The target was the SbsA Ig-like domain-containing protein from Spirosoma telluris.

Target sequence: MIGMAPFENGAQSVSTSTSVVTLRFSQKMDTRYYSFGKGPLGIESMARVKRLLGFSEDAKSFSFELEVKPNQRCQLMIGSSFRNENGDRLKPYLIDFKTID

Starting nanobody sequence: QVQLQESGGGLVQAGGSLTLSCAVSGLTLSRYNMGWFRQAPGKEREFVAAIIYIGGSTYYTDSVKGRFTISRDNAKNTVFLQMNSLKPEDTAVYYCAAAANYSSDPYTIEENADYWGQGTQVTVSS

This is the structural model for those sequences.
């Protein structure tokens, strides 16, 4: 199970000053694995990961820095390489939002 | 229009060296993960080496570790594969690939590749 911050998925007015996104997991994750991919709108709408900040000490969250441009529809697929310590894979989760000018 | 163009292949004796180049146009190399793959006749394409754009981490399949080096020159928009101590089993068509998707597992570059080159033949004679 996954959640995210600092904005709600589907937000239409995300500030371009927003740079760090944190994913939250319901279980302790295997910190060796992560993946991010394109959404259905393709590579032109893919949010670019500028920097990986990594897993939290308790391995229940993962943070990364986005590179976003103003006034764009942005997507990022959180992929199934993420997995818990038992090897159970994350169900792919689509992040979808719009930035404001 | 994105193009990946491999070069530097050829015939070389065992123990020799080759440098493969992958010249990239139509994208900014520093924003893509780049990989080299190879396919020998009658075999499945296999991962050789990858360079991840975040942090520049490099990965190699076990059979080439210590012999091959992947690198990139972002100013020239070119990825290189330095191949040393070549063996006949290195004979294959070598492909470069670019993937915007990120993964901790470099083998997923193949599944997620957005662009592929056309390949360059490397033949290592005994």
């Amino acid at each position: 199970m996954i959640g995210m911050a600092p904005f709600e998925n589907g937000a239409q007015s995300v500030s371009t000053s927003t740079s760090v996104v944190t994913l939250r997991f319901s279980q302790k994750m295997d910190t060796r694995y992560y993946s991010f991919g394109k959404g259905p709108l393709g590579i032109e709408s893919m949010a670019r990961v500028k920097r990986l900040l990594g897993f939290s000490e308790d391995a229940k969250s993962f943070s990364f820095e986005l590179e976003v441009k103003p006034n764009q529809r942005c997507q990022l697929m959180i992929g199934s390489s993420f997995r818990n310590e038992n090897g159970d894979r994350l169900k792919p989760y689509l992040i979808d939002f719009k930035t404001i000018d | 229009q994105v193009q990946l163009q491999e070069s530097g292949g050829g015939l070389v004796q065992a123990g020799g060296s080759l440098t493969l180049s992958c010249a990239v146009s139509g994208l900014t190399l520093s924003r893509y993960n780049m990989g080299w793959f190879r396919q020998a006749p009658g075999k499945e394409r296999e991962f050789v080496a990858a360079i991840i754009y975040i942090g520049g981490s490099t990965y190699y399949t076990d059979s080439v570790k210590g012999r091959f080096t992947i690198s990139r020159d972002n100013a020239k928009n070119t990825v290189f594969l330095q191949m040393n101590s070549l063996k006949p089993e290195d004979t294959a068509v070598y492909y470069c690939a670019a993937a915007a998707n990120y993964s901790s597992d470099p083998y997923t570059i193949e599944e997620n590749a957005d662009y592929w080159g056309q390949g360059t033949q490397v033949t290592v004679s005994s």

All structures and effects on binding described here were computed, and none was checked by experiment.

The first candidate combined Y53→I in the nanobody's CDR2 with S103→E in its CDR3 (numbered sequentially along the chain), and the pair was predicted to be helpful. The starting nanobody had no reliable placement on the target, whereas this one settled into a defined position. Binder E103 lay against target S35 and hydrogen-bonded to target S81, while I53 made no consistent contact. Glutamate reaches farther than serine and readily accepts hydrogen bonds, which may have mattered, although the two substitutions were not separated here. This candidate became the baseline.

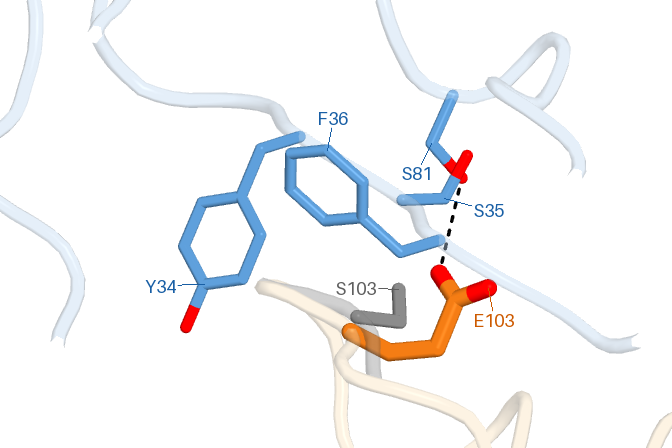
Binder S103→E near target Y34, S35, F36 and S81, with the old side chain in gray, the new one in orange and target residues in blue. In every panel, a dashed line is a polar contact in that particular model; the text counts only contacts that most of the models share.

Next came E103→Y, which was predicted to be harmless but brought no gain. The tyrosine still rested on target S35 but lacked the bond to S81. Elsewhere, binder R31 and N101 picked up hydrogen bonds to the target backbone at I43 and K38, respectively, and N101 settled against target G37. Those additions may have offset the loss. The baseline kept E103.

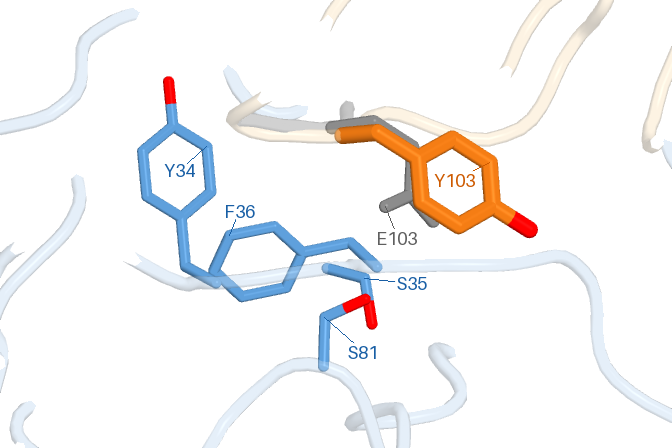
Binder E103→Y beside target Y34, S35, F36 and S81.

Pairing Y102→L with S104→G was predicted to be harmful. In the baseline, these CDR3 residues formed main-chain hydrogen bonds with a target loop, Y102 with F36 and S104 with Y34. Y102 also nestled against target F36, M46 and V49 and bonded to the V49 backbone, while S104 sat against target Y33 and Y34. The candidate could not be placed reliably. Leucine lacks tyrosine's ring and hydroxyl, and glycine loosens a loop, so either could have contributed.

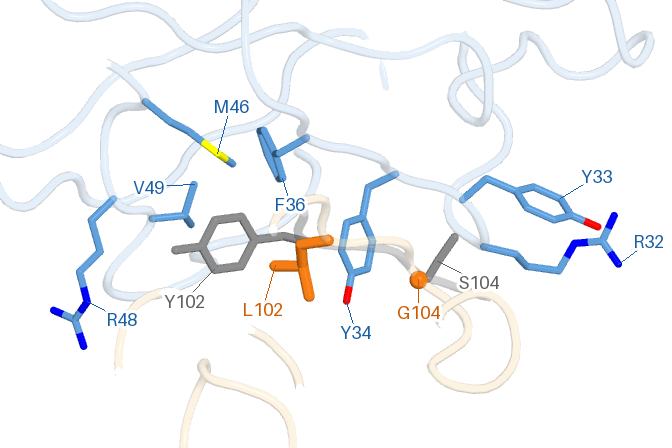
Binder Y102→L and S104→G, with target residues including Y33, Y34, F36, M46 and V49.

For I54→K with S104→V, the prediction was strongly harmful. Binder I54 had made hydrophobic contact with V49 and L52 on a target strand, a patch poorly suited to a charged lysine. Valine removed the hydroxyl at 104 and added a branch close to the backbone that paired with target Y34. No dependable binding mode emerged, so both explanations remained inferences.

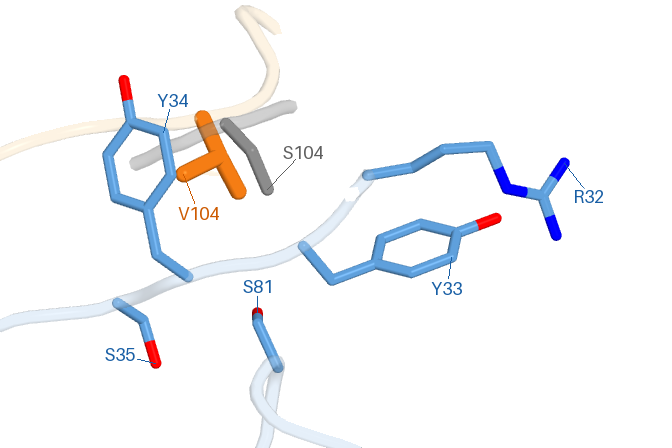
Binder S104→V, laid onto the baseline's pose, near target R32, Y33, Y34, S35 and S81.

I54→S, made alone, was predicted to be very harmful. Swapping isoleucine for a small polar side chain removed the hydrocarbon that had covered target V49 and L52, and the nanobody lost its defined position. With no second substitution involved, this was good evidence that the modeled interface depended on I54, probably for its hydrophobic bulk.

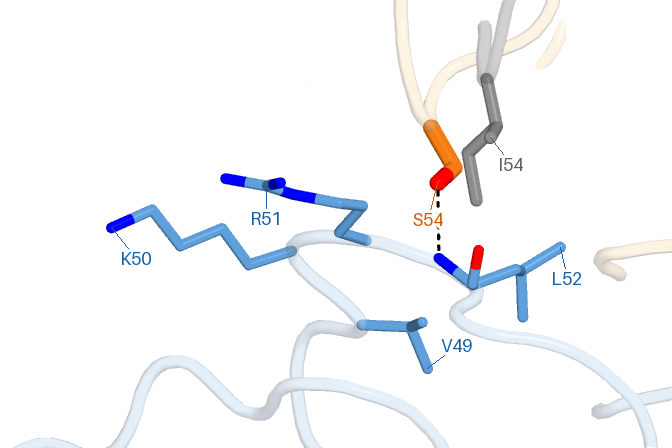
Binder I54→S next to target V49, K50, R51 and L52.

A candidate carrying Y102→I and S104→R came out as harmless in the predictions, about level with the baseline. I102 kept the main-chain bond to target F36 and still touched F36 and V49, but gave up M46 and the bond to the V49 backbone. R104 lay along target R32 and Y34 without serine's hydrogen bonds. Meanwhile, binder R31 gained contact with target I43 and bonds to the I43 and M46 backbones, perhaps compensating. Neither Y102 nor S104 was therefore indispensable, though the baseline retained both.

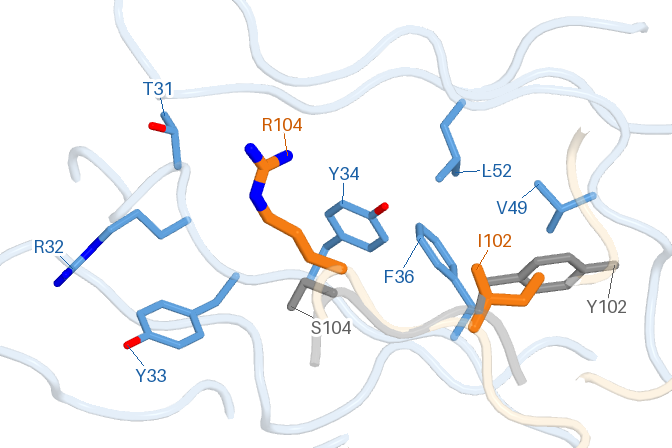
Binder Y102→I and S104→R, with target residues including R32, Y34, F36 and V49.

When S104→R was combined with D114→Y, the result was predicted to be severely harmful. Binder D114 had formed a salt bridge with target K38 and leaned on I43, and tyrosine could not supply that negative charge. The complex no longer took a clear shape. Loss of the salt bridge was a plausible cause, but R104 had been tolerated only alongside I102, so it could not be cleared of blame.

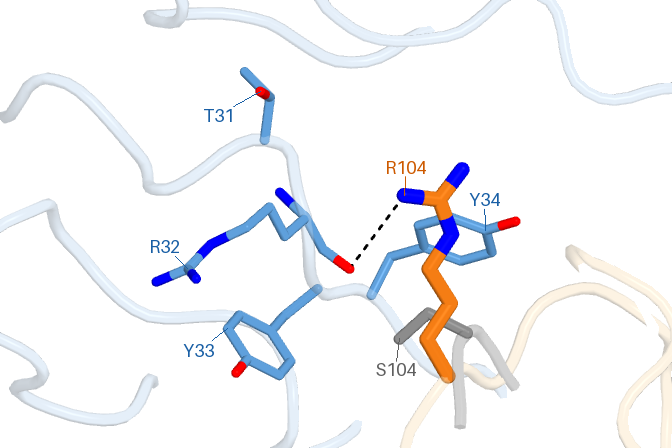
Binder S104→R beside target T31, R32, Y33 and Y34.

Y102→F together with E103→V was predicted to be harmful. Phenylalanine kept the ring but lacked the hydroxyl that presumably bonded to the target V49 backbone, and valine could not replace glutamate's hydrogen bond to target S81. Removing both polar groups may explain why the placement became uncertain, though their shares were unknown.

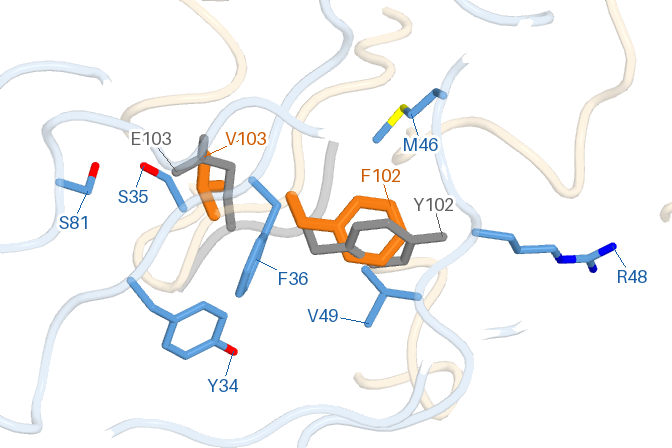
Binder Y102→F and E103→V, with target residues including S35, F36, M46, V49 and S81.

The single substitution N101→P was predicted to be highly harmful. Binder N101 had only grazed target F36, G37 and M46, so its contacts hardly explained the loss of a defined complex. Backbone geometry was a likelier reason: proline restricts the chain and has no amide hydrogen, and here it immediately preceded the CDR3 stretch that paired with the target loop.

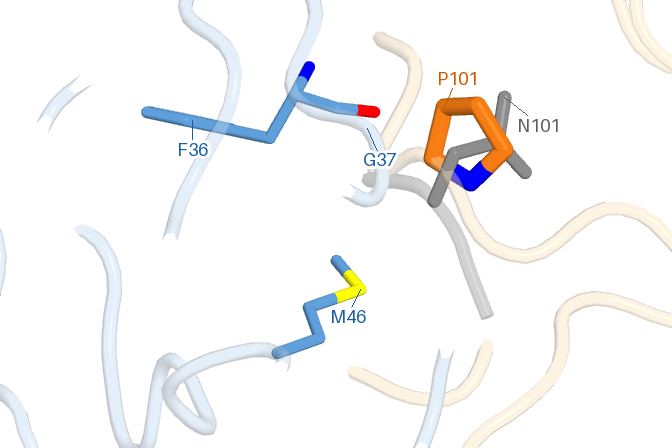
Binder N101→P near target F36, G37 and M46.

Another candidate joined Y102→R to D114→E, with a strongly harmful predicted effect. Arginine brought a charge to where tyrosine had met the nonpolar target residues F36, M46 and V49. Glutamate preserved the charge at 114, but its extra length might have fitted poorly between target K38 and I43. Without a trustworthy structure for the candidate, neither idea could be confirmed.

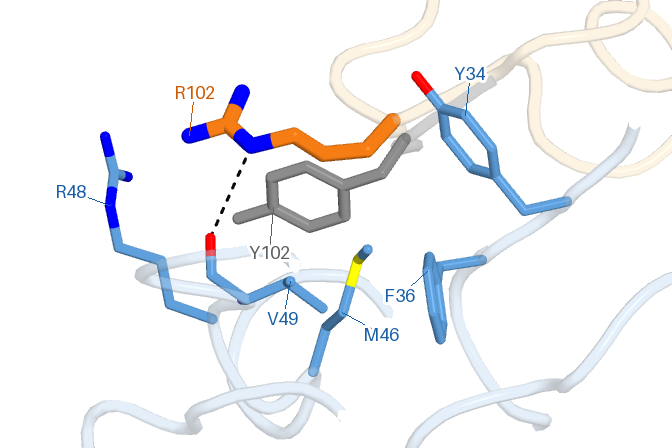
Binder Y102→R among target Y34, F36, M46, R48 and V49.

On its own, S104→G was predicted to be harmful. Serine had rested on target Y33 and Y34 and hydrogen-bonded to the Y34 backbone, whereas the glycine version found no settled position. Glycine can still make main-chain bonds, so the missing side chain or added flexibility was the probable cost. This also meant that the earlier result for Y102→L with S104→G said little about leucine.

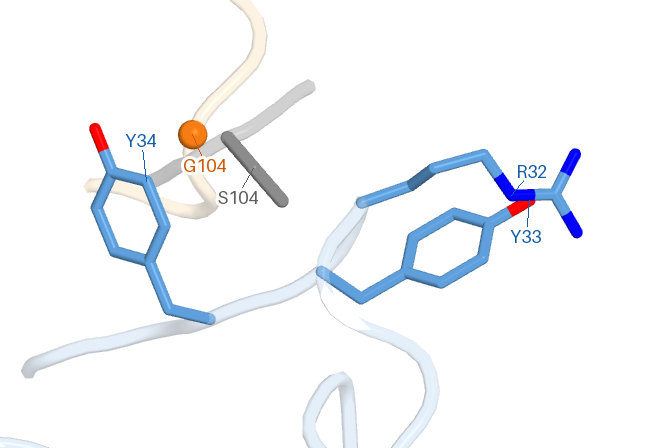
Binder S104→G beside target R32, Y33 and Y34.

R31→D in CDR1 and I52→R in CDR2 were together predicted to be helpful. Neither original residue had held a consistent contact in the baseline. D31 now lay against target R48 and hydrogen-bonded to it through its own backbone, R52 brushed target Y34, and binder Y102 gained a bond to R48. An acidic residue plausibly suited the basic target strand bearing R48, K50 and R51 better than arginine did, but the credit belonged to the pair. Both were carried into the new baseline.

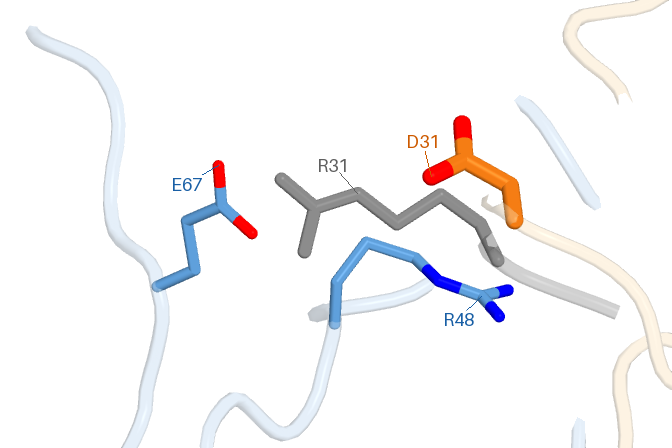
Binder R31→D with target R48 and E67.

Changing two neighbors, D114→I and Y115→E, was predicted to be very harmful. Both had touched I43 on a target helix, and D114 had also paired with target K38. Isoleucine could not form that salt bridge, and glutamate put a charge where an aromatic ring had met a hydrophobic side chain. Either might account for the failure to find a reliable binding mode. Shifting the acid along by one position evidently did not rescue it.

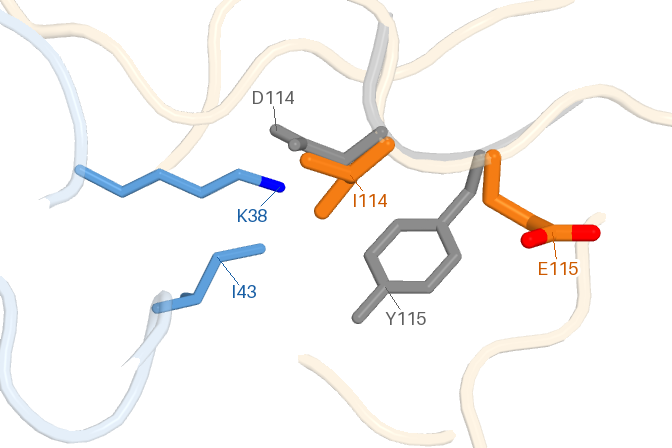
Binder D114→I and Y115→E, laid onto the baseline's pose, near target K38 and I43.

With D31→Q and S104→D, the predicted effect was severely harmful. Glutamine removed the negative charge beside target R48, although it could in principle have kept the backbone bond. Aspartate introduced a charge where serine had fitted against target Y33 and Y34, possibly too near a backbone carbonyl. The candidate's placement was unresolved, as was the contribution of each substitution.

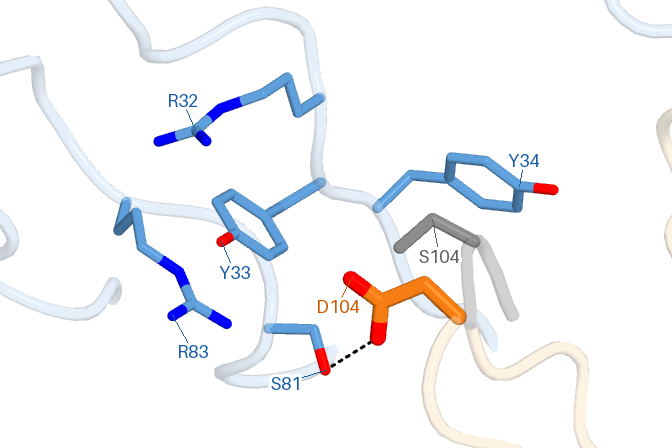
Binder S104→D near target R32, Y33, Y34, S81 and R83.

N101→F plus Y115→S was predicted to be strongly harmful. Binder N101 had made only glancing contact with target F36, G37, K38 and M46, and a phenyl ring may have been too large for that spot. Serine at 115 offered target I43 much less surface than tyrosine had. No convincing complex was obtained to distinguish crowding from lost packing.

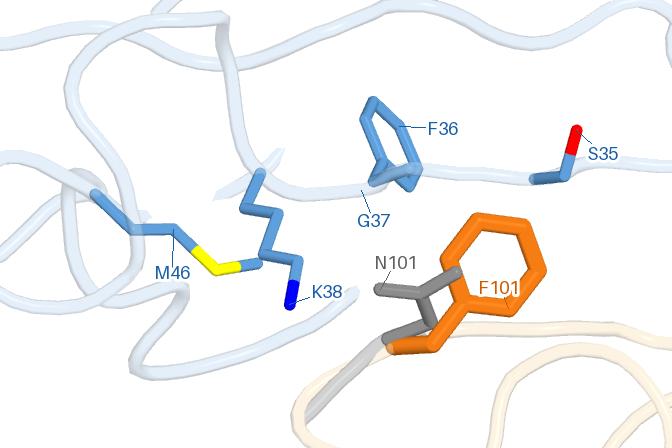
Binder N101→F beside target S35, F36, G37, K38 and M46.

I53→Y, which restored the starting residue, was predicted to be very helpful. Isoleucine had only skimmed target R48, while tyrosine hydrogen-bonded to the target V49 backbone. CDR3 adjusted too: N101 gained bonds to the backbone and side chain of target K38, and Y102 came against target Y34 while giving up its packing on F36 and M46 and its bond to R48. The benefit probably reflected both the new bond and this rearrangement. It also suggested that S103→E had driven the first candidate's gain, although the surrounding sequence had since changed. This candidate became the baseline.

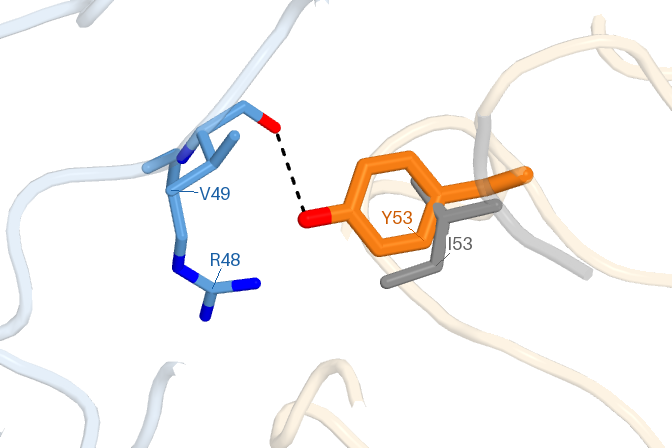
Binder I53→Y next to target R48 and V49.

That design was the best overall, with a confidently modeled interface and predicted binding far better than the starting nanobody's. It differed from the start by R31→D, I52→R and S103→E.

Final sequence: QVQLQESGGGLVQAGGSLTLSCAVSGLTLSDYNMGWFRQAPGKEREFVAAIRYIGGSTYYTDSVKGRFTISRDNAKNTVFLQMNSLKPEDTAVYYCAAAANYESDPYTIEENADYWGQGTQVTVSS

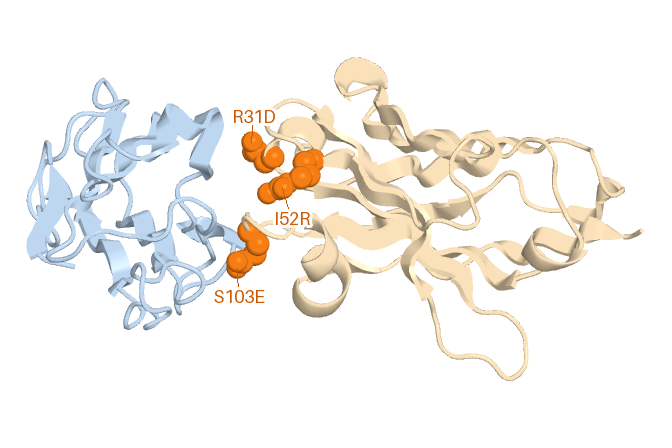
The whole final complex, with the target in pale blue, the binder in pale orange and side chains that differ from the start as orange spheres.

For this target, the predictions favored a CDR3 running along the target loop from Y33 to K38, with main-chain bonds from binder 102 to target F36 and from binder 104 to target Y34. The preferred side chains were asparagine at 101 for target K38, tyrosine at 102 against target Y34 and L52, glutamate at 103 for target S35 and S81, and a small polar serine at 104. There was some latitude, since Y103 and the I102/R104 pair were each tolerated in an earlier baseline.

Along the target strand from R48 to L52, the models favored hydrophobic I54, hydrogen-bonding Y53 and acidic D31. In the final complex, D31 formed a salt bridge with target K50, though it also sat near the like charge of target E67, and its companion R52 bonded to target Y34. Binder Y32, A100, D114 and Y115 gathered around target I43, with D114 also supplying the salt bridge to target K38.

The clearest things to avoid, each predicted to be harmful alone, were serine at binder 54, proline at 101 and glycine at 104. Every candidate that replaced D114 or Y115 also fared much worse, so the predictions favored keeping that short acid and its aromatic neighbor, although neither was ever changed in isolation.